# Point mutations in a minibinder against a Streptomyces tetratricopeptide repeat protein

The binder covered a largely helical surface of a tetratricopeptide repeat-containing protein from Streptomyces, where leucines and small residues lay among arginines and acidic side chains.

Target sequence: MYRALAVARAHAGGGGHAETLRARHGLGVSLGRLGRWEDALTEAREVWGLRCRTLGDEHPDTLVSRREIAVALGWLGRWEEALGEYRPVRESRERVLGAAHPATRTSRNDEAHCLEQLGRRAEAAELHRAGAELDDGAR

Starting design, a helical minibinder of 63 residues: SMAEAIAKLKAAIASGKSKDLAEAIFEAYKVFLENQDIPPEEPQMKELISLLEEALAIYKAQQ

Folding the sequences together gives this model.
Amino acid sequence: MYRALAVARAHAGGGGHAETLRARHGLGVSLGRLGRWEDALTEAREVWGLRCRTLGDEHPDTLVSRREIAVALGWLGRWEEALGEYRPVRESRERVLGAAHPATRTSRNDEAHCLEQLGRRAEAAELHRAGAELDDGAR
Amino acid sequence: SMAEAIAKLKAAIASGKSKDLAEAIFEAYKVFLENQDIPPEEPQMKELISLLEEALAIYKAQQ
């Protein structure tokens, strides 16, 4: 009885339990789909912080959570802040997964889109060129 | 079920008891995970999300 209540309280408190963080990640995504991007951003930041402490900064799930912060910031029109989150995710994915990995390709495209929104087209073009070279080499 | 999770959240919010809130929140997370294929725009899912957020706010304020 008390063990079940302790488990419920741990989940309700939003602690570092993997299943709870998976549910909270989904909640953040759902809030965004409802157009509630400030609430989505708040949720994504909390999940990211907890995953950093429990899994480490470059764990795949931690990077997914950080990417969700950037996505919410982009929808809010906060492109410079979004870039500040997208770029580290791409850099970490390159180190951990490799430049040609699909997740790294996603992050490269995210970063390039963000740079385009900021009017930094030369930097975006460089990322697109690097991605095209990797795709050609993979063939 | 989502209906049962919603009812439990409503009851816990009304009672305001920390134990009731913790149990309702835990059940709501479980039900949310089991029903991730239902879009958040669906009225019942939207209600679940709204009540879960309210219960969480009350619970966190008590901690």

The structures and binding effects described here came from computation rather than measurement, and are best read as plausible estimates. Each round made one mutation in the running best, which was replaced only if the variant ranked above it.

## Round 1: F26I

Phe26, in the binder's second helix, became isoleucine. Its original contacts were unknown because the starting design could not be placed reliably on the target. In the F26I variant, the binder's predicted hold on the target was weaker. Its placement was also uncertain, leaving the loss unexplained.

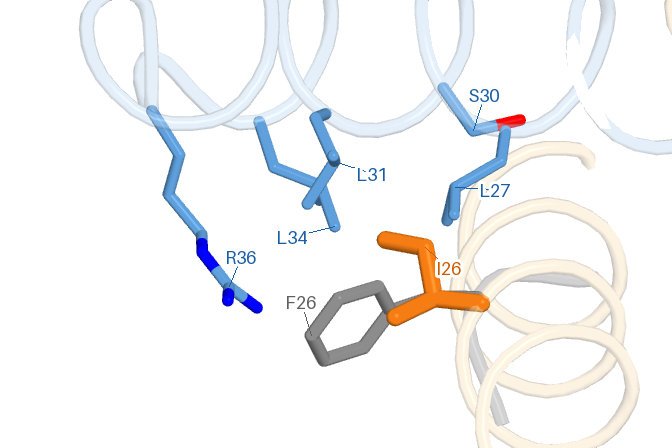
F26I near target Leu27, Ser30, Leu31 and Leu34, with the old binder laid onto the new pose, the old side chain gray, the new one orange and target residues blue. Here and below, any dashes link polar atoms that lie close in one sampled model; only those that persist from model to model count as bonds in the text.

## Round 2: I25W

The neighbouring Ile25, likewise without known partners, was enlarged to tryptophan. As a result of I25W, predicted affinity was lost. No dependable binding mode emerged, so any difficulty in accommodating the bulky ring remained conjecture.

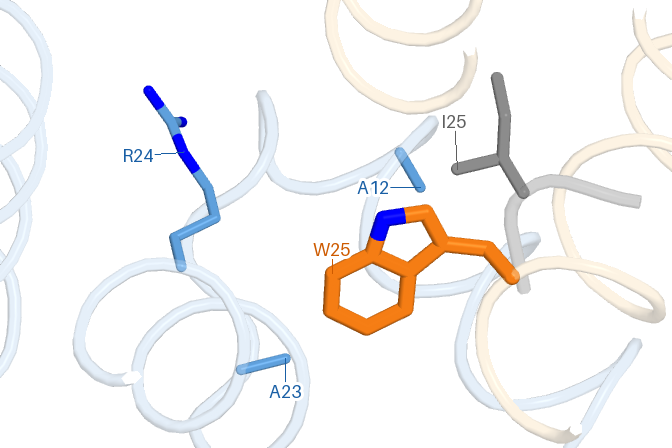
I25W with target Ala12, Ala23 and Arg24.

## Round 3: P40D

Aspartate replaced Pro40, in the loop between the binder's second and third helices. Swapping in P40D left the design a weaker predicted binder. Contacts could be assigned to neither residue, although losing proline's rigid ring may have loosened the loop.

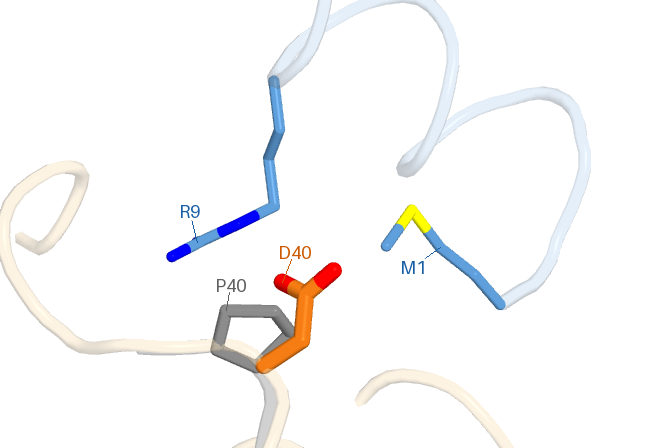
P40D with target Met1 and Arg9, the old binder superposed on the new pose.

## Round 4: K60E

The charge of Lys60, late in the binder's third helix, was reversed. Under K60E, the modelled interface became weaker. With neither design settled on the target, the loss could not be traced to a particular interaction.

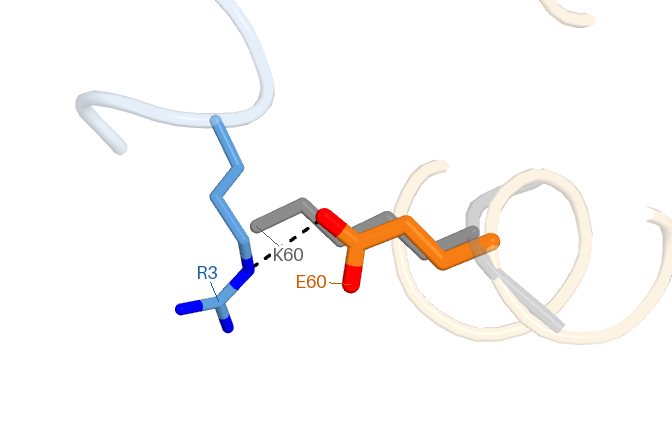
K60E with target Arg3, the old binder overlaid on the new pose.

## Round 5: I25Y

Binder Ile25 was changed to tyrosine. In terms of predicted binding, I25Y was a step backward from the running best, still the starting design. The binding mode remained unresolved, but the two results at this position suggested that large aromatic rings suited it poorly.

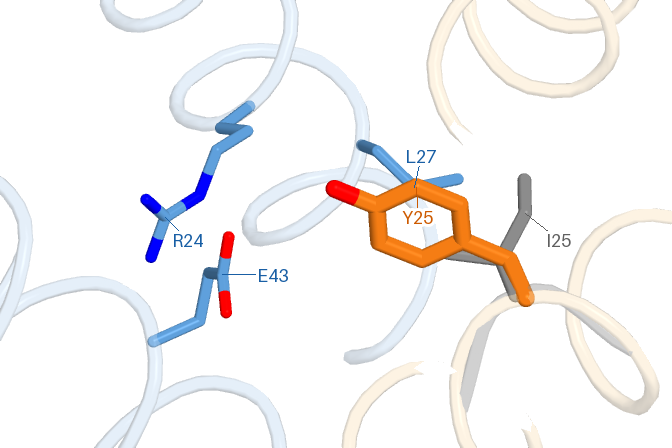
I25Y with target Arg24, Leu27 and Glu43, the old binder laid onto the new pose.

## Round 6: Y29L

Tyr29, another second-helix residue with no assignable contacts, became leucine. In the Y29L variant, the binder's predicted hold was far stronger, and the mutation was carried forward. The complex now had a well-defined arrangement, with Leu29 against target Ala23 and Arg24. A compact nonpolar side chain probably fitted beside the alanine and the arginine's hydrocarbon stem, where the longer tyrosine may have held the helices apart.

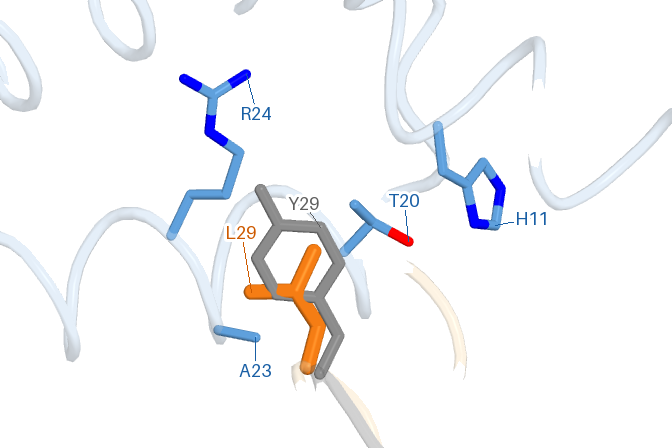
Y29L with target His11, Thr20, Ala23 and Arg24.

## Round 7: K19E

Lys19, early in the binder's second helix, rested against target Leu5 and was mutated to glutamate. As a result of K19E, predicted affinity was neither appreciably gained nor lost, and lysine stayed. Glu19 had no persistent partner, which suggested that the contact with Leu5 contributed little.

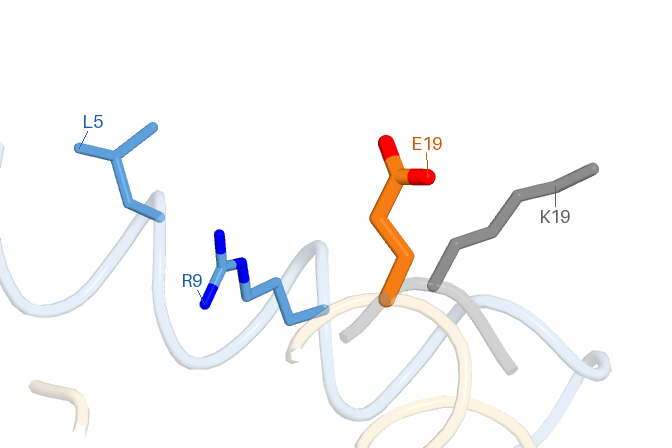
K19E with target Leu5 and Arg9.

## Round 8: I49V

Ile49, in the binder's third helix, sat among target Leu27, Ser30, Leu31 and Leu34 and was shortened to valine. Swapping in I49V left a far weaker predicted binder, which could no longer be positioned with confidence. Valine has only one carbon fewer, so the interface apparently depended on filling this leucine-rich patch closely.

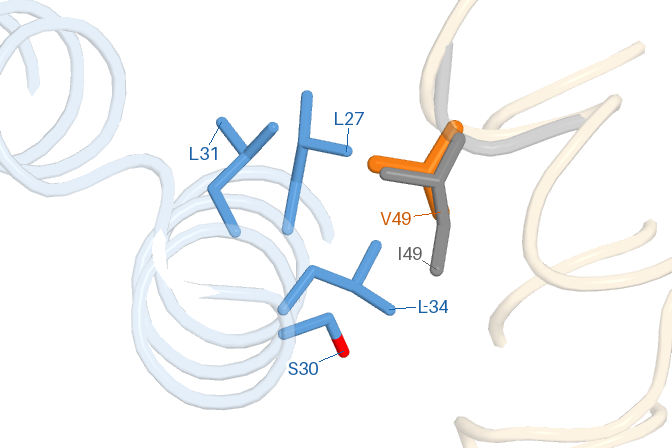
I49V with target Leu27, Ser30, Leu31 and Leu34, the variant laid onto the earlier design's pose.

## Round 9: P39W

Pro39, a binder loop residue that only grazed target Arg33, became tryptophan. Under P39W, the modelled interface became weaker. Trp39 lay against Arg33 and binder Glu41 reached target Leu34, but binder Glu53 and Leu56 lost their respective contacts with target Glu43 and Arg24. The gains in the loop may have been outweighed by these losses along the third helix.

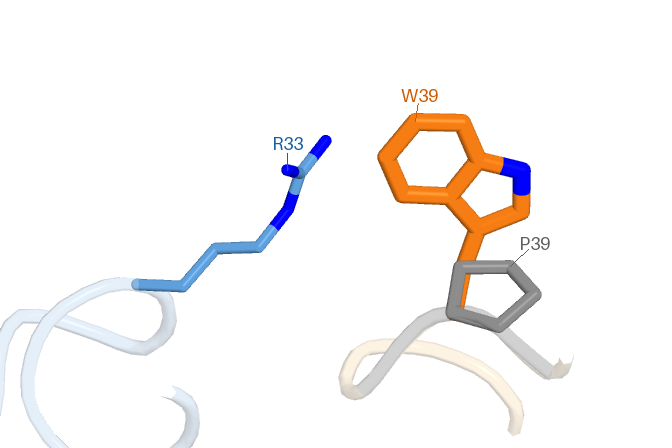
P39W with target Arg33.

## Round 10: E53T

Threonine replaced Glu53, a third-helix residue that touched target Leu31, Asp39 and Glu43. In terms of predicted binding, E53T was an improvement over the running best, and it was retained alongside Y29L. Thr53 kept only the contact with Asp39. Glutamate had placed its negative charge close to both Asp39 and Glu43, so relief of repulsion was the likely benefit of a small, neutral residue.

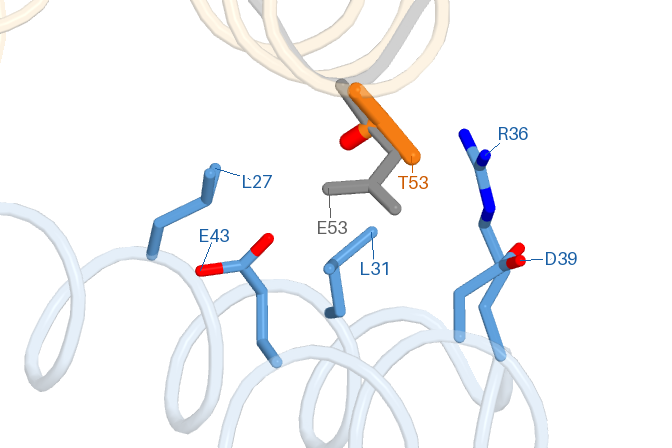
E53T with target Leu27, Leu31, Arg36, Asp39 and Glu43.

## Round 11: P39W

Binder Pro39, still in marginal contact with target Arg33, was again changed to tryptophan, now with Thr53 present. In this P39W variant, the predicted hold was essentially unchanged, and proline stayed. Trp39 again leaned on Arg33, this time without losses elsewhere. The mutation's effect thus seemed to depend on its background, though the added packing brought no net benefit in either.

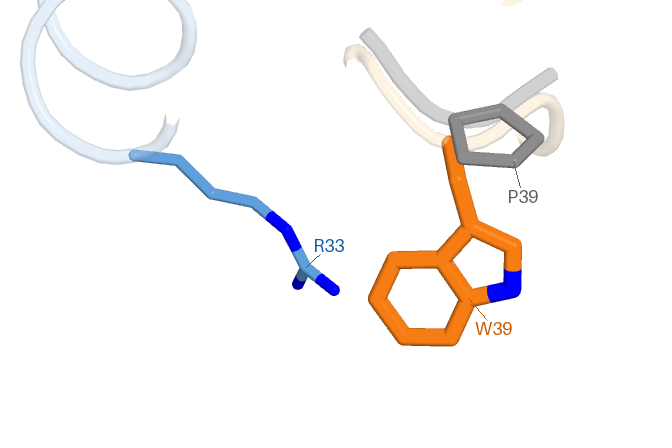
P39W beside target Arg33.

## Round 12: L56V

Leu56, in the binder's third helix, lay against target Arg24 and was replaced by valine. As a result of L56V, a great deal of predicted affinity was lost. Val56 scarcely reached the arginine. Shorter reach was a plausible cause, perhaps compounded by branching next to the backbone, which helices tend to disfavor.

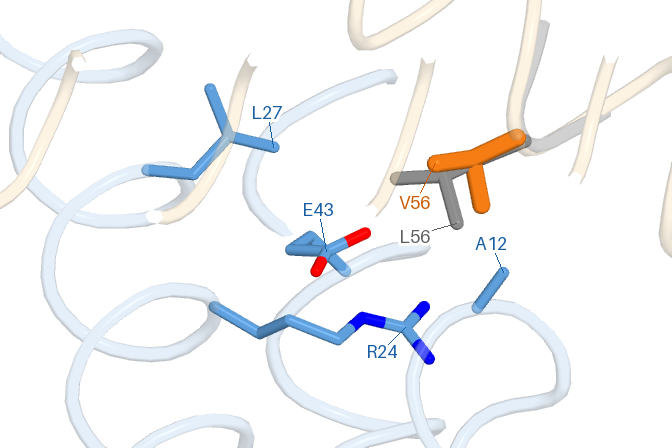
L56V with target Ala12, Arg24, Leu27 and Glu43.

## Round 13: P40I

Binder Pro40, nestled against target Ser30, Arg33 and Leu34, became isoleucine. Swapping in P40I left a weaker predicted binder. Ile40 still met Arg33 and Leu34 but not Ser30, and the salt bridge from binder Glu41 to Arg33 disappeared. Since both aspartate and isoleucine had fared worse here, proline probably mattered for the shape it imposed on the loop.

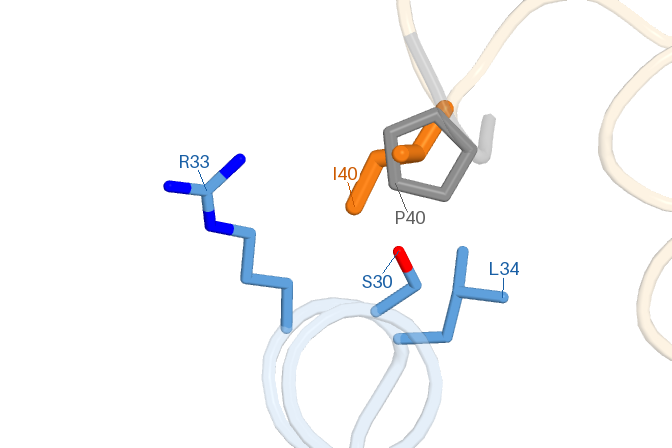
P40I with target Ser30, Arg33 and Leu34.

## Round 14: E41Q

Glu41, the loop residue forming that salt bridge with target Arg33, was changed to neutral glutamine. Under E41Q, the modelled interface became neither clearly stronger nor weaker, and glutamate was kept. Gln41 hydrogen-bonded to the backbone of Arg33 and touched target Leu34, which may have compensated for the missing charge pair.

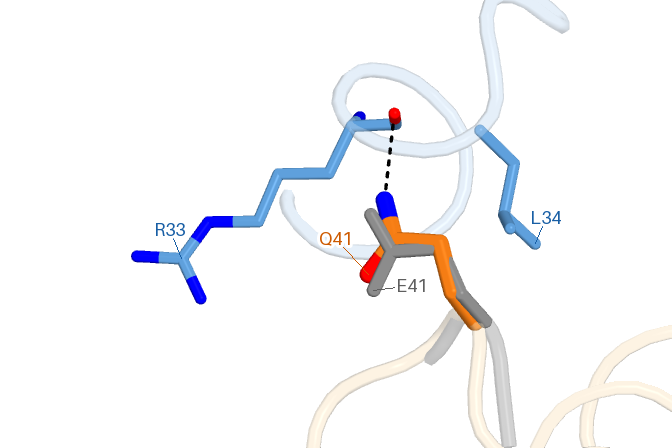
E41Q with target Arg33 and Leu34.

## Round 15: L56T

Binder Leu56, the partner of target Arg24, was next mutated to threonine. In terms of predicted binding, L56T was a step backward from the running best. Thr56 made no lasting contact, and binder Thr53 parted from target Asp39. Like valine, threonine was probably too short, although the contacts did not explain why valine had cost more.

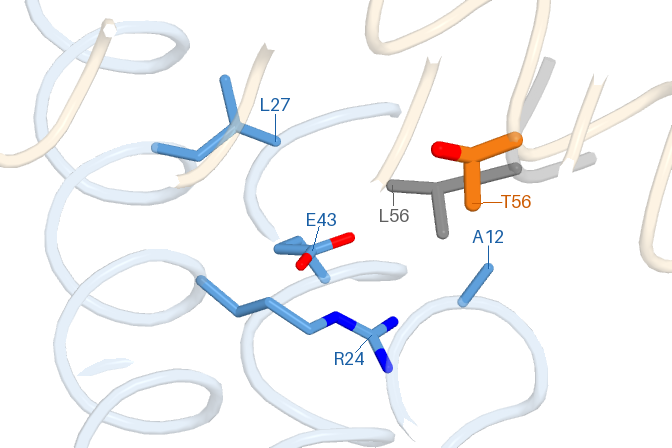
L56T with target Ala12, Arg24, Leu27 and Glu43.

## Round 16: P39D

Aspartate replaced binder Pro39, which brushed target Arg33. In the P39D variant, the predicted hold was about the same, and the mutation was not adopted. Despite its complementary charge, the new aspartate hardly engaged Arg33, while binder Glu41 exchanged its salt bridge for contact with target Leu34. The loop appeared to have alternative arrangements of similar value.

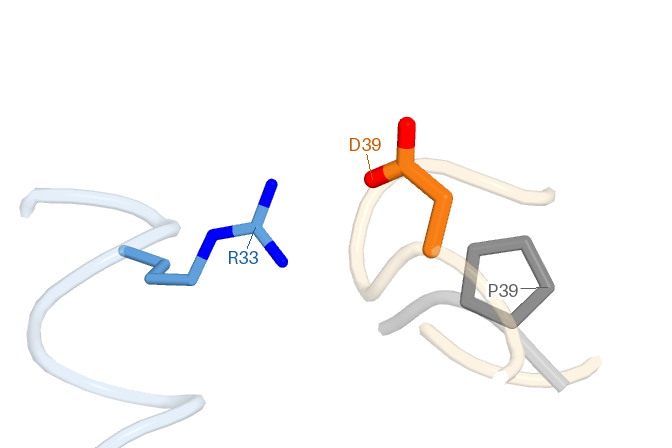
P39D with target Arg33.

## Round 17: F26E

Phe26, in the binder's second helix, now lay against target Val7, Ala8 and His11 and was mutated to glutamate. As a result of F26E, predicted affinity was gained, and the variant became the running best. Glu26 had no stable target contact, and binder Tyr59 lost its contact with target Ala12, so the contacts did not explain the gain. The position may have suited a polar residue facing solvent, an idea compatible with the poor result for isoleucine, though that came in a different background.

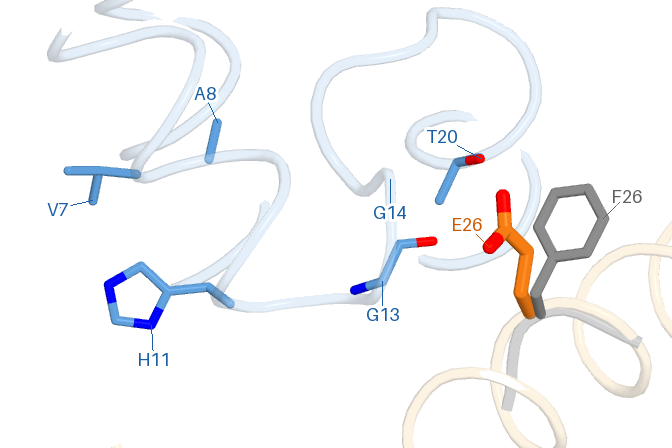
F26E with target Val7, Ala8, His11 and Thr20.

## Round 18: S50K

Ser50, in the binder's third helix, hydrogen-bonded to target Arg36 and was changed to lysine. Swapping in S50K left a weaker predicted binder. Lys50 only skimmed Arg36, and the binder shifted, bringing its Leu33 against target Glu19 and drawing its Leu56 off target Arg24. The likely cause was the exchange of a hydrogen bond for a long, positive side chain beside an arginine.

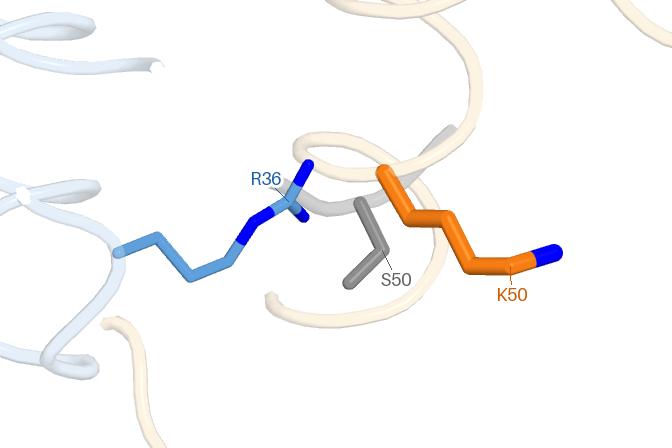
S50K with target Arg36.

## The design combining Y29L, E53T and F26E

The best design overall carried Y29L, E53T and F26E. It ranked far above the start in predicted binding, and its interface was modelled with confidence.

Final sequence: SMAEAIAKLKAAIASGKSKDLAEAIEEALKVFLENQDIPPEEPQMKELISLLTEALAIYKAQQ

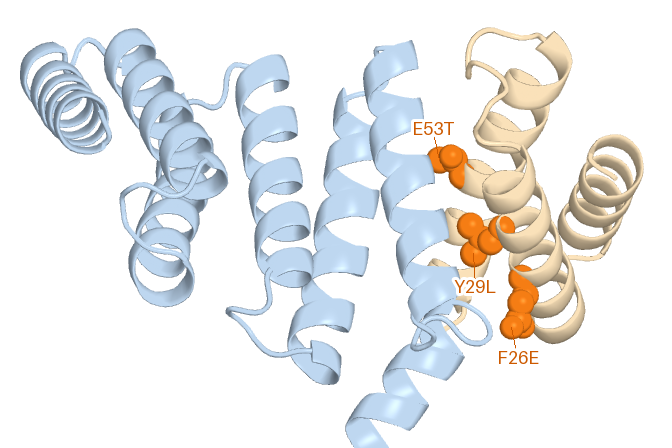
The whole final complex, with the target pale blue, the binder pale orange and the side chains changed by Y29L, E53T and F26E as orange spheres.

## What the target wanted from a binder

The predictions favored a nonpolar core of closely matched side chains: binder Leu29 against target Ala23 and Arg24, Ile49 against target Leu27, Leu31 and Leu34, and Leu56 against target Arg24. The largest effects all arose at these binder positions. Other binder residues extended the core but were never varied: Phe32 met target Gly26, Leu27 and Ser30, while Leu33, Lys46 and Leu52 met target Ala23, Leu34 and Leu27, respectively.

Around the core, the predictions favored small polar residues and compatible charges, with binder Ser50 at target Arg36, neutral Thr53 at target Asp39, and Lys60 in a salt bridge with target Glu46. The binder's loop did best with proline at 40, whereas position 41 accepted glutamate or glutamine. Glutamate was preferred at binder position 26 without a steady contact, and the mutations at 19 and 39 offered no gain.

On these predictions, a binder should avoid large aromatic rings at 25, tyrosine at 29, shortened side chains at 49 or 56, and loss of Pro40. It should also avoid setting like charges against the target, whether through glutamate at 53 or 60 or through lysine at 50.